A leucine lies exposed on a helix of the target, a cysteine hydrolase of the isochorismatase family from Dyella. It shares the helix with a proline and with several charged residues, so a binder meets both greasy and polar surface within a few turns.

Target sequence: MVQPHRQALLIVDVFNDFRFEGGVELAERFRRAIPSIALLREHCRGWGVPVIYVNDNFDCWHEDLTGVIAYTREVGHPVSREAADALMPSHQDVRLLKSRHSAFYRTQLPALLEHLLTEELILAGIAGDACVLSTAMDAHVHGYKVVVARDAIASQTDARNRRALEHLGEALGVATPSVGELVNRGPREGRR

Starting binder, a helical minibinder of 83 residues: SERLRREIRRVAQRLLRAIEAAQESEEPVEDLMAAVMAFIELLRAYRSGASEEEVDEALAKVRRLAESPEFADLFRDVRDLRR

Computed backbone of the complex, before any changes:
């Protein structure tokens, strides 16, 4: 029996300052993914699938996610503001901070997913070949079924993004549907 | 209502196709973003139990954005390739 509440949407590092080597290139690619991420999030909300943000703290150890978002709006690329406007968490969303690539590494995410009885993770965010990839690998090791929405991630270049998606599919057996494919399929549509 | 549910589904499908086309054509995503954000507001209104009138107004807004000349150019390229 599959229930919509056994899935969770994980949105990784969408509030970003882009102040690192390759950051501008990543911001440009990420801008194209923002509509997909926003639409995926809204459909997940409608399905009753929990939405979980896990975001790098950008060395703002004294802040919560709201403070990190404010930091990225102030010092980041213009796309940082666009992401804040389009992807701001609602009061019902879970908001976690991380300090390394993987959303699992020394965060509350494992405990939260156990509490939610999560079986499948849908991943979106940036970078596809860095934090998203690392998080997908850890999720797989922890025994979760992993789905990466291929048009809801971005990497520094399109070639890097394609390689990350290929690796996820070939090495980990991770499904990489488009947001359109996910929306059309629905939250398991009661086939069982 | 069932009518509103069907219309919302149709608009969602149109937007999803536009997203795929935009990624293939390298078109600017600005008009697409506006349409997607309007659709999100429509979904929120519908799910929160807003009046049929309010939902119809939100739906009309999404349709106007999806039928703008800039947005229509995106769909035209996709249709031409499939013919």
């Amino acid at each position: 029996m599959v229930q919509p509440h056994r899935q969770a949407l994980l949105i990784v590092d969408v509030f970003n300052d882009f102040r690192f080597e390759g950051g501008v290139e990543l911001a440009e690619r990420f801008r194209r993914a923002i509509p997909s991420i926003a639409l995926l999030r809204e459909h997940c909300r409608g399905w009753g699938v929990p939405v979980i943000y896990v975001n790098d703290n950008f060395d703002c150890w004294h802040e919560d996610l709201t403070g990190v978002i404010a930091y990225t709006r102030e010092v980041g690329h213009p796309v940082s503001r666009e992401a804040a406007d389009a992807l701001m968490p609602s009061h019902q969303d879970v908001r976690l901070l991380k300090s390394r690539h993987s959303a699992f590494y020394r965060t509350q995410l494992p405990a939260l997913l156990e509490h939610l009885l999560t079986e499948e993770l849908i991943l979106a965010g940036i970078a596809g070949d860095a934090c998203v990839l690392s998080t997908a690998m850890d999720a797989h090791v922890h025994g979760y079924k992993v789905v990466v929405a291929r048009d809801a991630i971005a990497s520094q270049t399109d070639a890097r993004n394609r390689r990350a998606l290929e690796h996820l599919g070939e090495a980990l057996g991770v499904a990489t549907p488009s947001v359109g494919e996910l929306v059309n399929r629905g939250p398991r549509e009661g086939r069982r | 209502s069932e009518r509103l549910r069907r219309e919302i589904r149709r608009v969602a499908q149109r937007l999803l196709r536009a997203i795929e086309a935009a990624q293939e054509s390298e078109e600017p995503v600005e008009d697409l973003m506006a349409a997607v954000m309007a659709f999100i507001e429509l979904l929120r209104a519908y799910r929160s139990g807003a009046s049929e009138e309010e939902v119809d107004e939100a739906l009309a807004k999404v349709r106007r954005l999806a039928e703008s000349p800039e947005f229509a150019d995106l769909f035209r390229d996709v249709r031409d390739l499939r013919r």

The complexes described here are computer models, and every binding outcome is a prediction drawn from them rather than a measurement.

The leucine is the target's L39. In the starting complex, L16 and I19 from the binder's first helix and V36 and F39 from its second gather around it. Binder M33 covers target I34 and P35, while binder I40, R44 and R47 lie by target E42. Each mutant is made from the best design so far and compared with it.

## Mutant 1: D77A

Predicted binding is improved by D77A. The position lies in the binder's fourth helix, and neither residue keeps a contact with the target. Elsewhere, binder I19 now reaches target S36, and the backbone of binder A22 forms a hydrogen bond with target R32. Alanine suits a helix better than aspartate does, so the benefit may come through the binder's fold. D77A is carried forward.

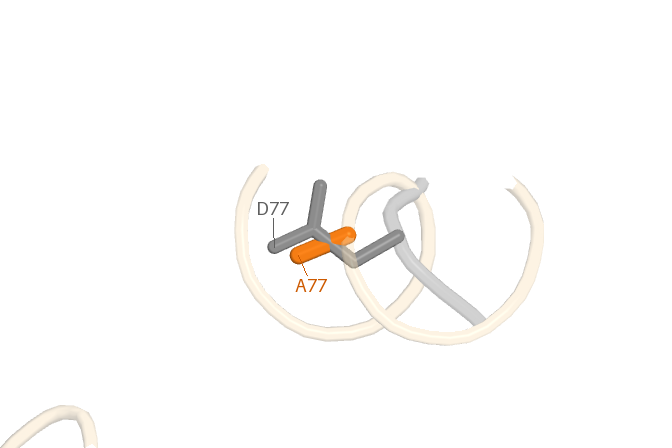
D77A, with no target residue near enough to draw; close-ups show the old side chain in gray, the new one in orange and target residues in blue. These views use one predicted model apiece and draw its polar contacts as dashes; only those that persist from model to model count as bonds in the text.

## Mutant 2: Q13V/I40R

With Q13V/I40R, predicted binding is greatly reduced, and no reliable arrangement of the complex emerges. Binder Q13 had made a hydrogen bond to target N184, which a valine side chain cannot do. Binder I40 had rested against target E42, and an arginine there would bring positive charge near target R41. Either change could be responsible, and both are dropped.

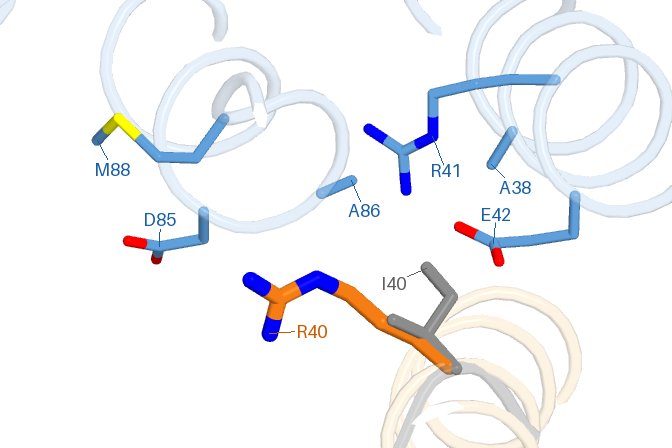
I40R, laid onto the earlier design's pose, with target A38, R41, E42, D85, A86 and M88.

## Mutant 3: R14E

R14E leaves predicted binding essentially unchanged. Neither side chain at this first-helix position engages the target, which probably explains why even a charge reversal is tolerated. R14 stays.

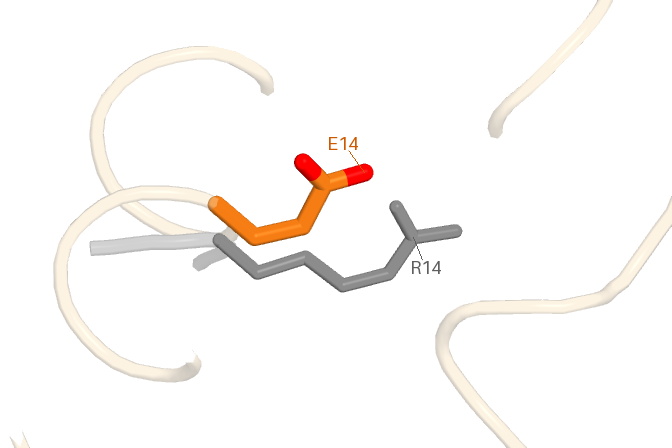
R14E, with no target residue close enough to be drawn.

## Mutant 4: L15F/R47Q

The pair L15F/R47Q sharply reduces predicted binding, and the binder can no longer be placed with confidence. Binder L15 had grazed target L39, where a rigid phenyl ring may not fit. Binder R47, in the second helix, had held target E42 by a salt bridge and a hydrogen bond to its backbone; glutamine is shorter and uncharged. The two effects cannot be separated, and neither substitution is kept.

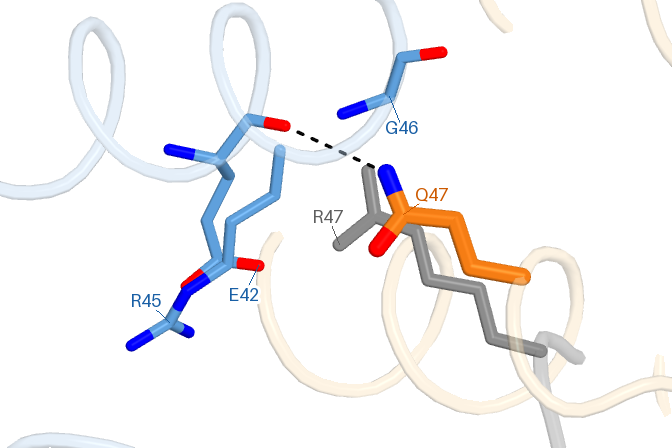
R47Q with target E42, R45 and G46.

## Mutant 5: Q13M/I19T

Q13M/I19T improves predicted binding. Both positions are in the binder's first helix. M13 trades the glutamine's hydrogen bond to target N184 for a light touch on V183 and N184. Where I19 had spanned target P35, S36 and L39, the smaller T19 meets only P35, and binder A22 loses its bond to target R32. These thinner contacts do not explain the gain, and neither substitution can claim it alone. Both are carried forward.

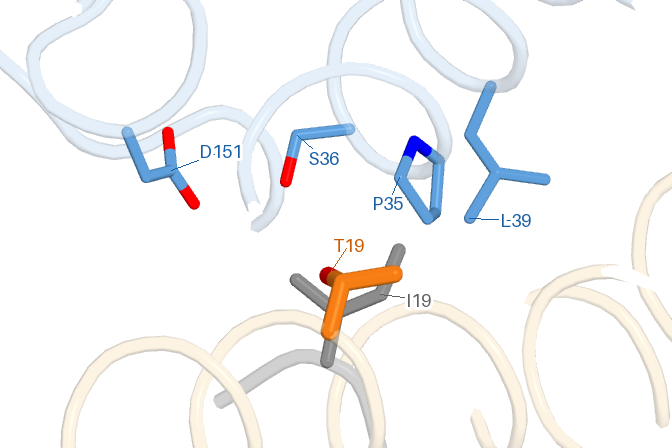
I19T with target P35, S36, L39 and D151.

## Mutant 6: M13Y

Predicted binding is about the same after M13Y. The tyrosine gives up the methionine's slight contact with target V183 and N184. Meanwhile binder A22 regains its bond to target R32, and binder Q23 bonds to the backbone of target D151. Position 13 appears to be peripheral, and M13 remains.

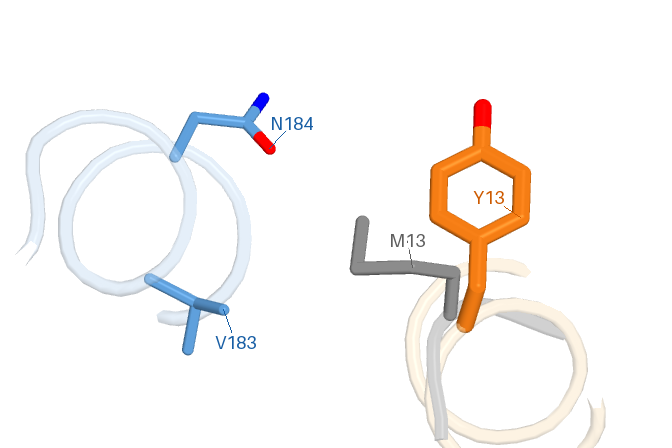
M13Y with target V183 and N184.

## Mutant 7: L15N

L15N brings a large reduction in predicted binding, leaving no dependable model of the complex. In the best design so far, binder L15 sits against target L39. Asparagine is of similar size, but its amide needs hydrogen-bond partners that a leucine side chain cannot supply, and it is less at home in a helix. This single substitution suggests that position 15 needs a nonpolar residue, and L15 is retained.

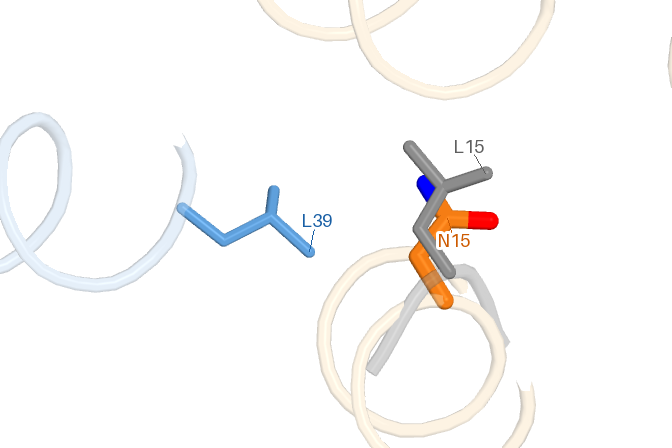
L15N with target L39.

## Mutant 8: L15I/T19A

For L15I/T19A, predicted binding is reduced. Binder I15 still lies against target L39, but A19 only skims target P35, S36 and L39, whereas T19 had pressed against P35. Binder Q23 gains a bond to the backbone of target D151, and binder M37 loses touch with target D85. The alanine may be too small, or the branching of isoleucine may alter the fit. The pair is set aside.

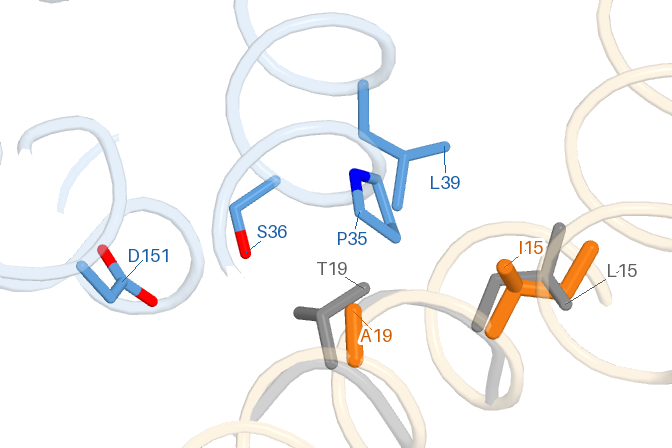
L15I/T19A with target P35, S36, L39 and D151.

## Mutant 9: M33D

M33D reduces predicted binding severely. From the binder's second helix, M33 had covered target I34 and P35. The aspartate instead forms a salt bridge with target R32, and the binder adopts a different pose. A short, charged side chain is a poor partner for that nonpolar patch, and the new ion pair apparently cannot make up for leaving it. M33 stays.

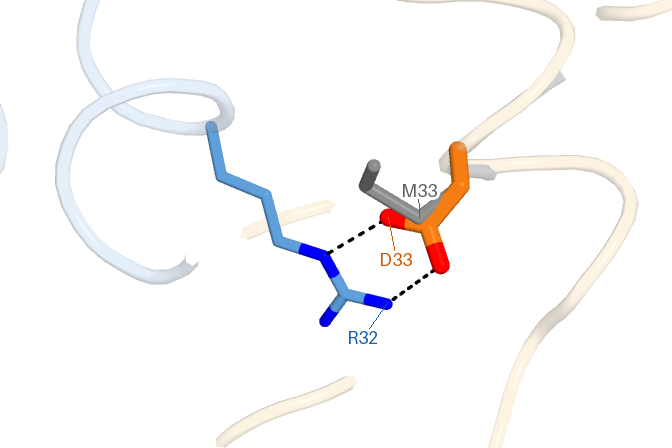
M33D with target R32, the old binder laid onto the new pose.

## Mutant 10: E30Q/L81A

Predicted binding improves with E30Q/L81A. Binder E30, early in the second helix, had only brushed target R31, and Q30 makes no lasting contact. Position 81, in the fourth helix, is out of contact before and after. The contacts offer no explanation, and the credit cannot be divided. Both substitutions join the best design so far.

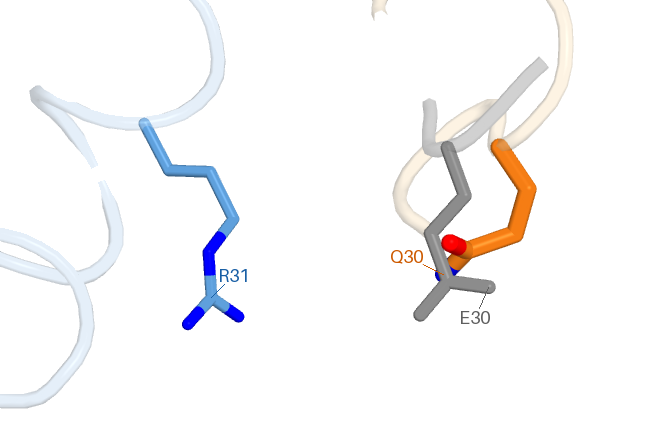
E30Q with target R31.

## Mutant 11: M13T/L32Y

Under M13T/L32Y, predicted binding is much reduced. Binder T13 loses the light contact with target V183 and N184. In the second helix, Y32 meets target P35 as L32 did, but binder T19 comes off that proline and binder Q23 loses its bond to the backbone of target R32. Repulsion between binder E20 and target D151 also disappears. The larger ring may crowd the area around P35, although threonine could also unsettle the first helix. Neither is adopted.

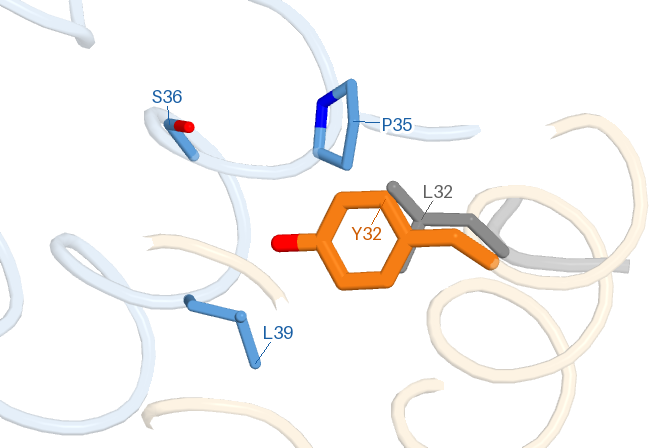
L32Y with target P35, S36 and L39.

## Mutant 12: Q30D

Q30D gives improved predicted binding. Where the glutamine made no lasting contact, the aspartate forms a salt bridge with target R31. Binder E26 also pairs with target R29, the backbone of binder A22 bonds to target R32, and binder L16 reaches target G180. Charge alone is probably not the reason, since the original glutamate scarcely engaged R31. The shorter aspartate may hold its carboxylate in a better place and steady the start of the helix. D30 is carried forward.

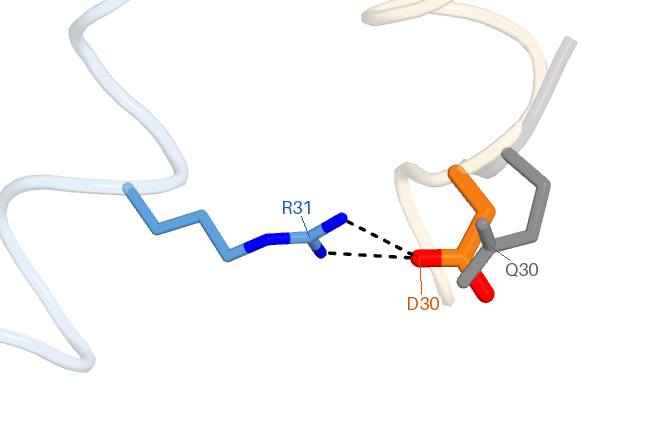
Q30D with target R31.

## Mutant 13: A22H/L32I

Predicted binding is steeply reduced by A22H/L32I. Binder H22 leans against target R32 in place of the alanine's backbone hydrogen bond, while I32 keeps the contact with target P35. In the binder's loop, S25 loses its bond to R32 and E26 its salt bridge to target R29; binder T19 also leaves target S36. New contacts from binder Q23 to target D151 and binder V29 to target R31 do not compensate. Histidine may displace R32, but the isoleucine's share is unknown. Both are discarded.

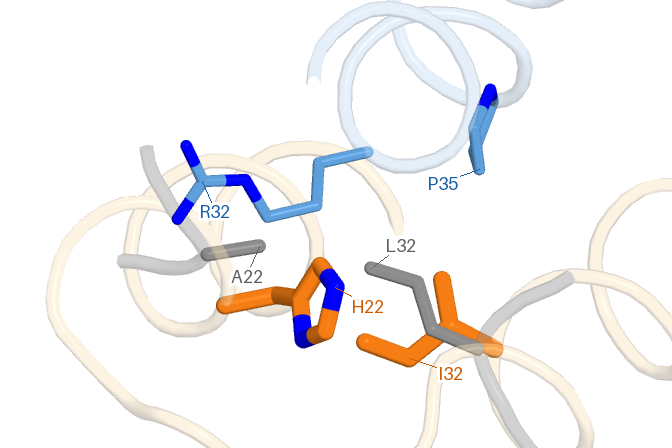
A22H/L32I with target R32 and P35.

## Mutant 14: E27I

E27I, too, strongly reduces predicted binding. Binder E27 lies in the loop between the first two helices, with its backbone hydrogen-bonded to target R32. I27 loses that bond, the backbone bonds from binder A22 and S25 to R32 go with it, and binder E26 parts from target R29. A side chain can thus matter even when the contact is through the backbone: the branched, uncharged isoleucine probably reshapes the loop or weakens its attraction to the arginines. E27 is kept.

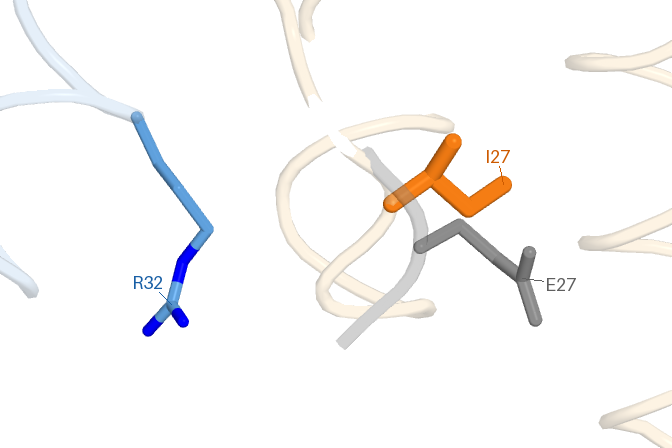
E27I with target R32.

## Mutant 15: L16Y

With L16Y, predicted binding is reduced. The tyrosine touches the same target residues as the leucine: L39, V179, G180 and V183. However, binder L15 loses target L39, binder M37 loses D85, and binder L43 loses E42. The bulkier ring seems to wedge the partners apart, so L16 stays.

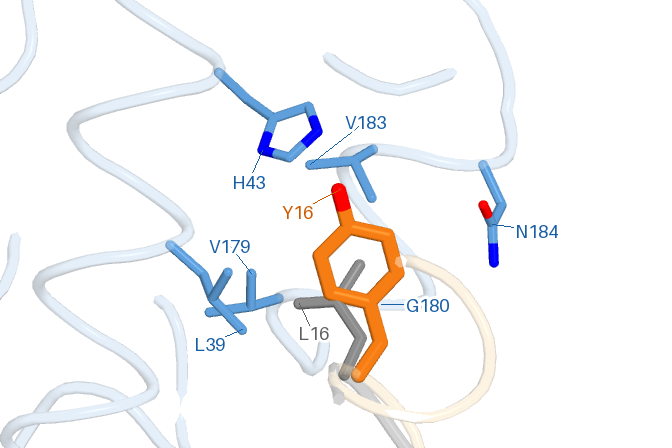
L16Y with target L39, H43, V179, G180, V183 and N184.

## What the target asks of a binder

The best design overall is mutant 12, which carries Q13M/I19T/E30D/D77A/L81A. Its predicted binding is greatly improved over the start, and its interface is modeled with confidence.

Final sequence: SERLRREIRRVAMRLLRATEAAQESEEPVDDLMAAVMAFIELLRAYRSGASEEEVDEALAKVRRLAESPEFADLFRAVRDARR

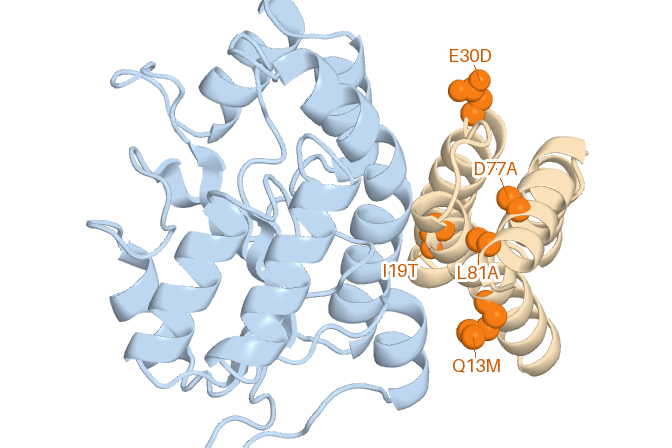
The whole final complex, with the target in pale blue, the binder in pale orange and side chains that differ from the start as orange spheres.

The predictions favor a closely fitted nonpolar center. Binder L15, L16, V36 and F39 surround target L39, while T19, L32, M33 and V36 cover target P35. Leucine is the preferred residue among those tried at 15 and 16, and methionine at 33. Avoid a polar side chain at 15, a bulky ring at 16 and an acid at 33.

Beside this center, the models favor an acidic loop and helix start facing the target's arginines. Binder E26 pairs with R29 and D30 with R31, while the backbones of A22, S25 and E27 hold R32. Keep glutamate at 27 rather than a branched hydrophobic residue. At the other end, binder I40 and L43 rest against target E42, and R47 supplies the opposite charge. Retaining A22, L32, I40 and R47 is prudent, though each was replaced only alongside another substitution.

Binder position 14 tolerates a charge reversal, and 13 accepts methionine or tyrosine. The predictions also favor alanine at 77, so positions away from the interface deserve attention too.